Nanobody variants against a phage head-tail adaptor

The target is a phage head-tail adaptor, or possibly one domain of it. Its site spans several strands, their neighbouring loops and a helical segment, and mixes acidic side chains with hydrophobic patches.

Target sequence: MTKDYELVLIDNSASTVNDIGNVITTEVRTPVLCGIRSVTRSEHYAAAANDLKPEIVFIINKYEYTGQKEAEFENARYRIIRTFVPDKNKDISDFEDMELVCSGVME

Starting nanobody (VHH): EVQLVESGGGVVQPGGSLRLSCAASGFPVSTVTMYWYRQAAGIERELIASIFPPGGTQYVDSVKGRFTISRDNSENTMYLQMNSLRAEDTGLYYCARLRGDGSSSRRRNFYWGQGTLVTVSS

This is the structural model for those sequences.
Amino acid sequence: MTKDYELVLIDNSASTVNDIGNVITTEVRTPVLCGIRSVTRSEHYAAAANDLKPEIVFIINKYEYTGQKEAEFENARYRIIRTFVPDKNKDISDFEDMELVCSGVME
Amino acid sequence: EVQLVESGGGVVQPGGSLRLSCAASGFPVSTVTMYWYRQAAGIERELIASIFPPGGTQYVDSVKGRFTISRDNSENTMYLQMNSLRAEDTGLYYCARLRGDGSSSRRRNFYWGQGTLVTVSS
């Protein structure tokens, strides 16, 4: 899979306390190369059973993923609802890749 | 203020070695994925090696076992050690990082260095 797009992985878990004691959440943004694919029918069915509406799947190098829960692509924010690392027992082209199944997030 | 400056290119014989450097400024090299690309005459730039923030690396098949990407965070510099060089390794070598601004995400949007020329000839 050729990775020709930029995806920004977003980690919102970092927090700091400002000078007056308020908690401030800091976005940590990590740009990565990605490929994209459509959501399959079985992924749609499985997600709908849990009231989730997947919209897009991003393919990234698995070494870049550290548990981020959101991503940004083409100025749209997405929630990462499932991650998947293909079975490396298959003789398929790239066992270093992983998939991020994502849904849109209302701003 | 993001700048990338490659150095270390030159002329070598087949079987020889070179070490390329990519001096970075404006950001710590440890915080983003850094890339080496190369471009032979008449061909598009091709990705050859990546180093990820945790330290993992990835190579295209044509350079695996011959090239080693690394970085020195105290010098803010990325390296490419090239061994067992072949004529087909001839080209301009660029270091790169993604811009990360999100507005150009349909296509890769990189900061690039100026390139350093590697010539492998007998």

All structures and binding effects described here are computed, not measured. Residues are numbered sequentially along each chain, not by an antibody scheme.

At the start, the binder's Tyr35, Leu98 and Phe110 gather around target Leu33, while its Thr33, Phe52 and Gln58 face target Asn61, Tyr63 and Glu64. CDR3 hydrogen-bonds through its backbone to target Asp4 and Glu6. Each design is compared with the parent sequence, meaning the best one up to that point.

The first design combines Y35N in CDR1 with S105F in CDR3 and underperforms in silico. In the parent sequence, Tyr35 rests on target Leu33, and Ser105 on target Phe73 and Glu74. The variant cannot be placed reliably, so lost hydrophobic cover and crowding by the new ring are only possible explanations.

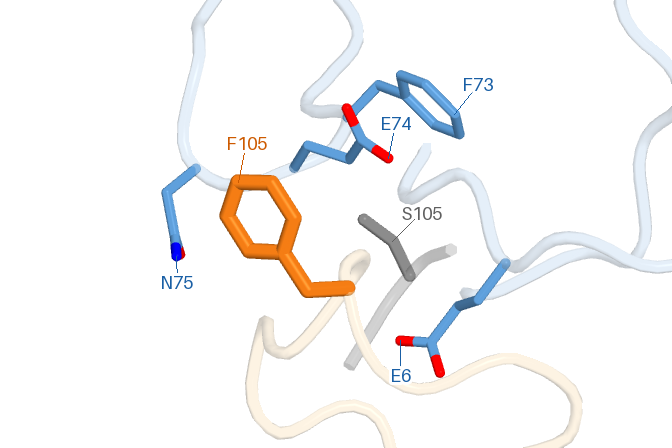
S105F laid onto the parent pose near target Glu6, Phe73, Glu74 and Asn75, with the old side chain gray, the new one orange and target residues blue. Here and below, any dashes link polar atoms that lie close in one sampled model; the description keeps to bonds found in a majority of the models.

With T33K in CDR1, the modelled interaction gets much weaker. Thr33 hydrogen-bonds to target Glu64, and although lysine offers a complementary charge, no dependable pose emerges. Its length may be a poor fit here.

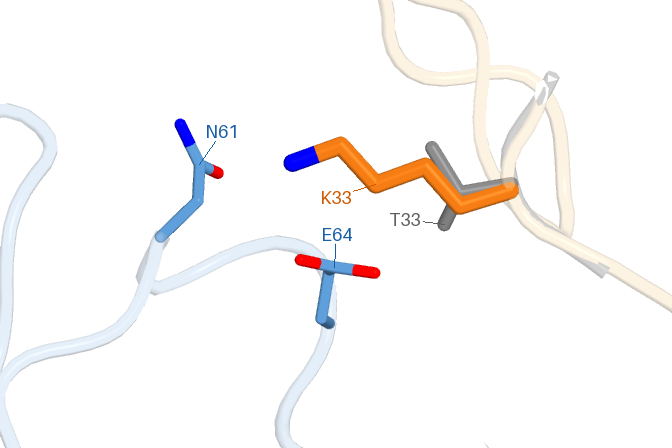
T33K laid onto the parent pose, with target Asn61 and Glu64.

Pairing Q58D in CDR2 with R107K in CDR3 makes the modelled interaction stronger. Asp58 keeps the hydrogen bond to target Asn61, settles against target Phe95 and Glu96, and bonds to the Glu96 backbone despite the nearby like charge. Lys107 gives up arginine's faint contact with target Asp4 and Tyr5. The new contacts are at position 58, but this design cannot separate the two mutations. Both are carried forward.

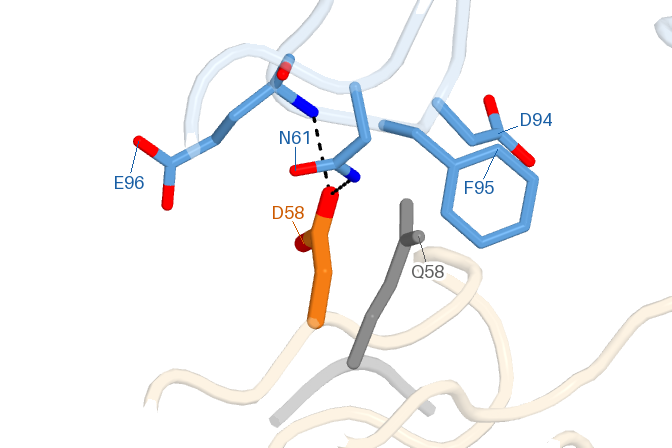
Q58D with target Asn61, Asp94, Phe95 and Glu96.

A design carrying T33R and the CDR3 mutation G102Y underperforms in silico. The binder adopts a different pose, with Arg33 forming a salt bridge to target Glu64. Tyr102 lies against target Glu27 and Arg29, and the backbone hydrogen bond that glycine makes to target Glu6 is gone. The new contacts apparently do not make up for the rearrangement.

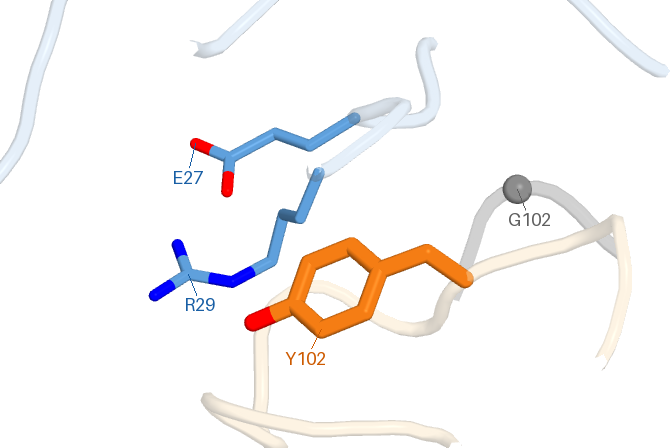
G102Y with target Glu27 and Arg29, the parent binder laid onto the new pose.

Y59V in CDR2 and S104H in CDR3 together weaken the modelled interaction. Valine loses tyrosine's glancing contact with target Asp94 and Phe95, while histidine, like serine, only brushes the region of target Glu74. Such marginal contacts do not explain the result.

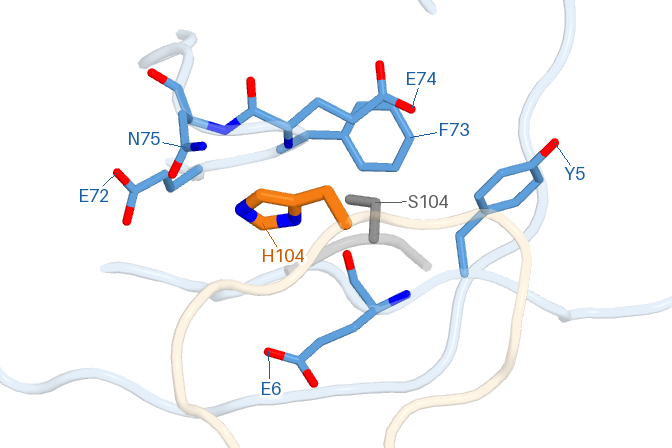
S104H with target Glu6, Phe73, Glu74 and Asn75.

G56P in CDR2 outperforms the parent sequence in silico. Glycine has no consistent partner, whereas the proline ring sits against target Tyr63. Proline pairs well with aromatic rings and may also stiffen the loop. The mutation is kept.

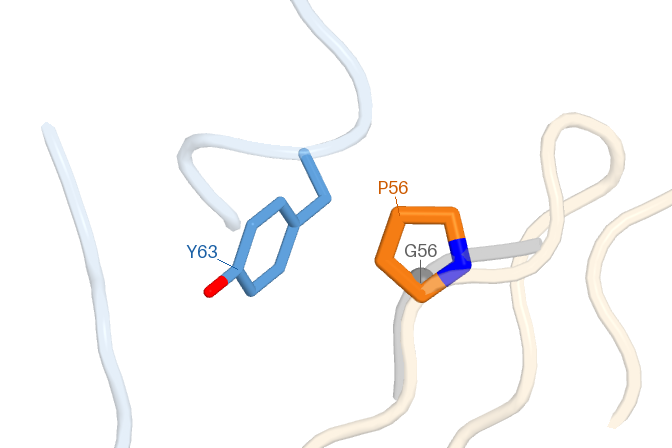
G56P beside target Tyr63.

When CDR2 takes both F52T and D58H, the modelled interaction becomes far weaker. Thr52 still meets target Tyr63 and Glu64 but lacks phenylalanine's reach to Asn61. His58 only grazes target Glu96, losing both of aspartate's hydrogen bonds. The pose shifts, and the binder's framework residues Leu47 and Val60 come away from target Phe95.

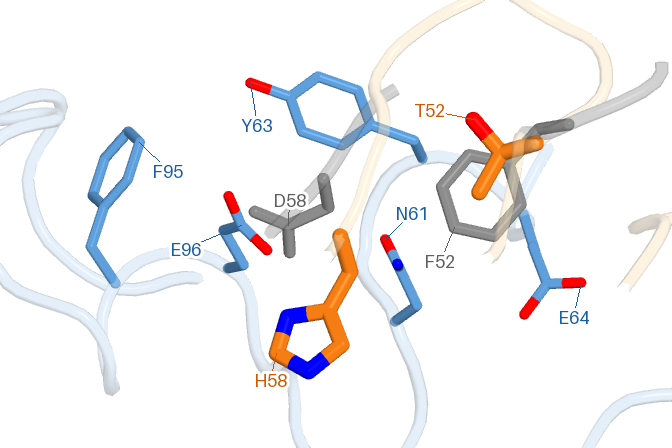
F52T and D58H with target Asn61, Tyr63, Glu64, Phe95 and Glu96.

The adjacent CDR3 mutations K107R and R108L strengthen the modelled interaction. In the parent sequence, Lys107 hardly reaches target Asp4, and Arg108 no longer holds it as it does in the starting design. The restored Arg107 forms a salt bridge with Asp4 and a hydrogen bond to target Tyr5, while Leu108 lies against Asp4 and pairs with its backbone. Arginine's broad charged group seems well placed to span the two target residues. Both mutations enter the parent sequence.

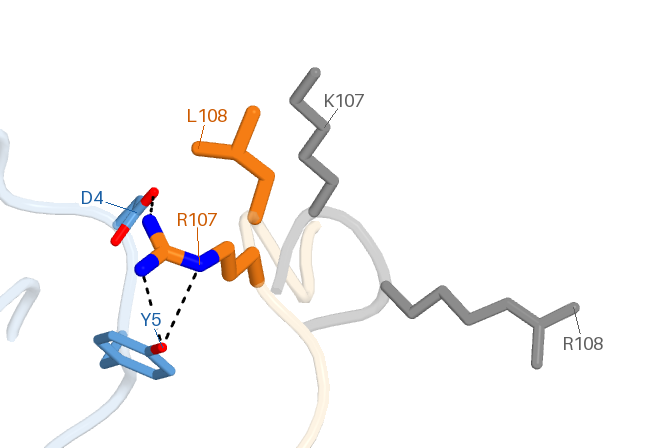
K107R and R108L with target Asp4 and Tyr5.

P56G with D58A underperforms by a wide margin in silico. Glycine gives up most of the contact with target Tyr63, and alanine has no polar group to bond to target Asn61 or Glu96. The framework contacts with target Phe95 also disappear.

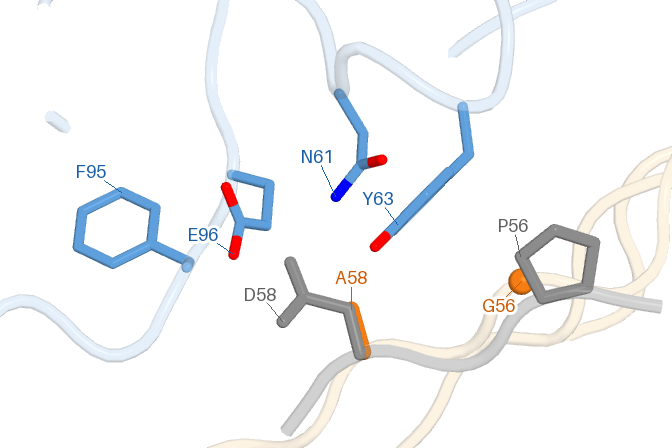
P56G and D58A with target Asn61, Tyr63, Phe95 and Glu96.

With L98F and R106H in CDR3, the modelled interaction gets weaker. Phe98 meets the same target residues as leucine (Glu6, Pro31, Val32 and Leu33), and His106 loses only a slight contact with target Asp4. However, binder Gly100 and Gly102 lose their backbone bonds to Glu6, perhaps because the larger ring displaces the loop.

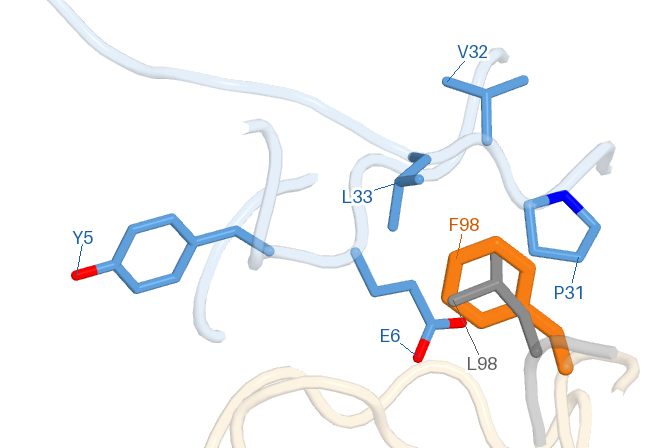
L98F with target Tyr5, Glu6, Pro31, Val32 and Leu33.

Combining Y35L and F52E leaves the modelled interaction much weaker. This removes the aromatic rings that cover target Leu33 and the patch around target Tyr63, and the variant has no trustworthy pose. A glutamate near target Glu64 could add repulsion, though neither mutation is tested alone.

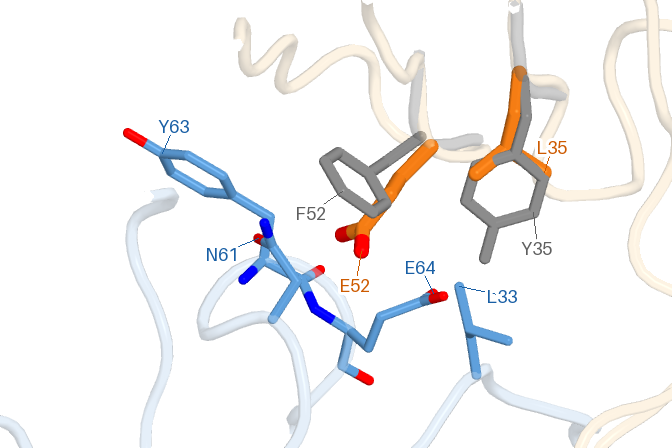
Y35L and F52E laid onto the parent pose, with target Leu33, Asn61, Tyr63 and Glu64.

The design with T33Y and L108Y underperforms in silico. Tyr33 reaches target Thr30 and Val32 and bonds to the backbone of Glu64, threonine's partner. Tyr108, though, loses leucine's hold on target Asp4, and binder Arg107 no longer rests on target Tyr5. The CDR3 losses plausibly outweigh the added CDR1 contacts.

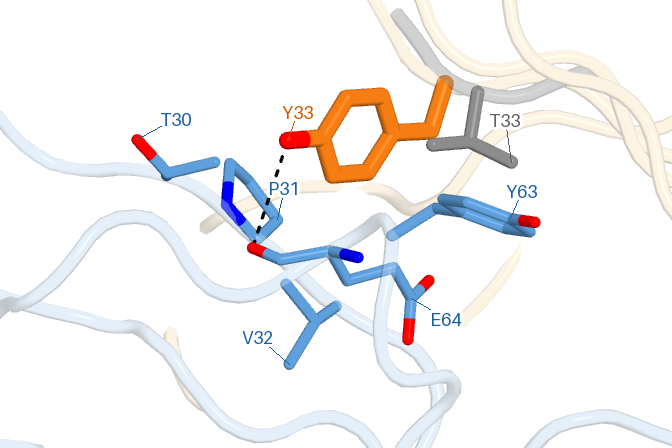
T33Y with target Thr30, Pro31, Val32, Tyr63 and Glu64.

D58S plus D101T in CDR3 sharply weakens the modelled interaction. Each aspartate sits near a target glutamate, so removing them might be expected to relieve repulsion. Yet Ser58 keeps only a hydrogen bond to target Glu96, Thr101 loses the backbone bond to target Glu6, and the pose shifts, with the framework leaving target Phe95. The lost contacts appear to matter more than the like charges.

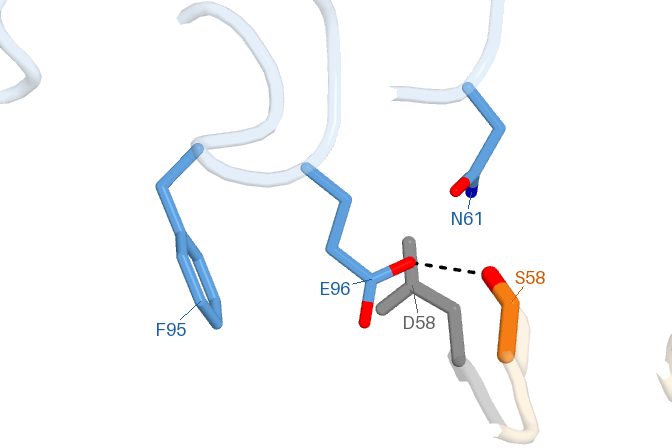
D58S with target Asn61, Phe95 and Glu96.

On its own, the reversion D58Q underperforms in silico. Glutamine still bonds to target Asn61 and touches Glu96, but it loses the bond to the Glu96 backbone, and target Phe95 parts from binder residues 47, 58 and 60. This isolates a benefit of Asp58, whose shorter side chain probably lets that target loop approach the framework.

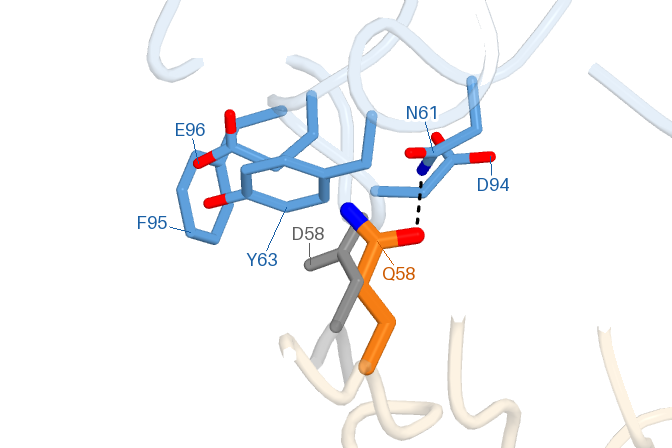
D58Q with target Asn61, Tyr63, Asp94, Phe95 and Glu96.

G102A leaves the modelled interaction essentially unchanged. Alanine preserves the backbone bond to target Glu6 and adds contact with target Val8 and a backbone bond to target Glu74. A methyl group seems to fit, but the extra contacts bring no clear gain, and the parent sequence keeps glycine.

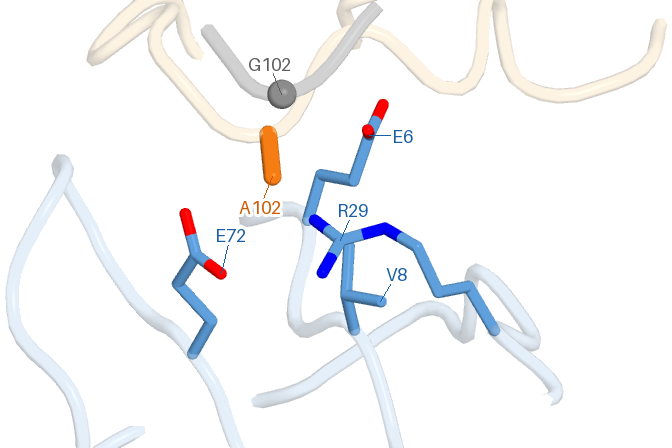
G102A with target Glu6, Val8, Arg29 and Glu72.

After N109S in CDR3, the modelled interaction is weaker. Both side chains only skim target Glu6, so the effect is probably indirect. Binder Arg106 and Leu108 gain contacts, but Leu98 and Gly100 lose theirs with Glu6, and Arg107 fits less closely against target Asp4.

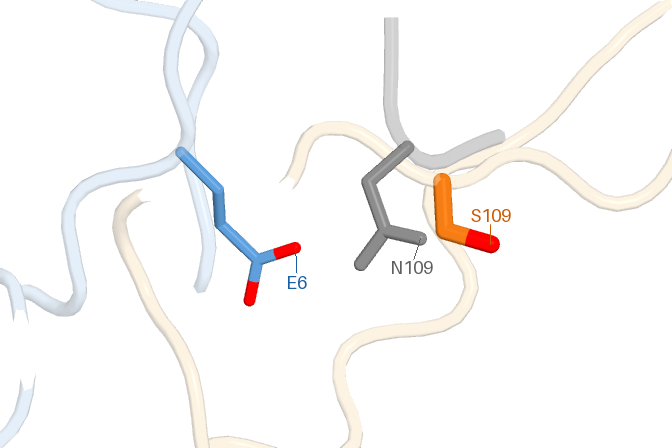
N109S beside target Glu6.

S104K underperforms the parent sequence in silico. In this parent, Ser104 nestles against target Glu74 and bonds to its backbone, whereas lysine merely brushes target Asn75. Binder Gly100 also loses its bond to target Glu6, and Arg107 its salt bridge to target Asp4, suggesting that the long side chain unsettles CDR3.

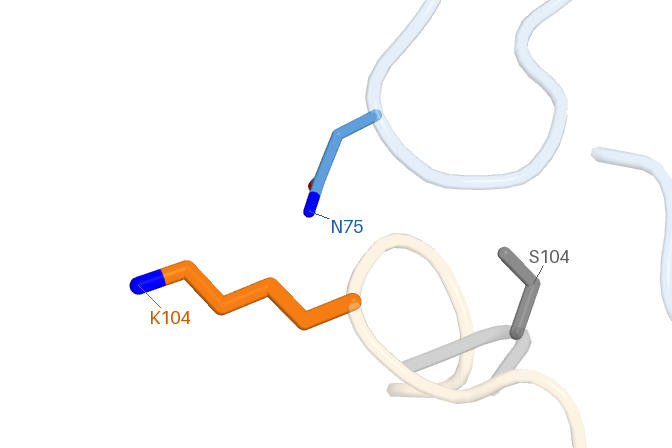
S104K with target Asn75, the parent binder laid onto the new pose.

The best design overall is the one produced by K107R and R108L, which differs from the start by G56P, Q58D and R108L. It far outperforms the start in silico, and its interface is predicted with confidence.

Final sequence: EVQLVESGGGVVQPGGSLRLSCAASGFPVSTVTMYWYRQAAGIERELIASIFPPGPTDYVDSVKGRFTISRDNSENTMYLQMNSLRAEDTGLYYCARLRGDGSSSRRLNFYWGQGTLVTVSS

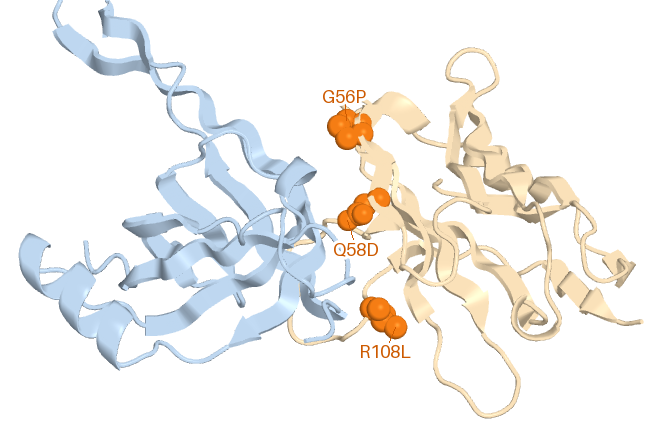
The whole final complex, with the target pale blue, the binder pale orange and side chains that differ from the start as orange spheres.

The predictions favor a binder that holds several parts of this site at once. In CDR2, they favor proline at 56 against target Tyr63 and aspartate at 58 between target Asn61 and the Glu96 backbone, with framework Leu47 and Val60 on target Phe95. The best design also keeps the small, polar Thr33 and aromatic Phe52 by target Glu64, and covers target Leu33 with Tyr35, Leu98 and Phe110. Support for these hydrophobic residues comes from contacts and paired mutations only.

In CDR3, the predictions favor Arg107 with Leu108 at target Asp4 and Tyr5, serine at 104 by target Glu74, and asparagine at 109. Glycine or alanine suits position 102, where the backbone of binder residues 100 to 102 grips target Glu6. The predictions argue against adding bulk along this stretch, stripping out the aromatic pair, or choosing residues by charge alone: lysine at binder position 33 or 104 underperforms despite a nearby target glutamate, while Asp58 is preferred beside one.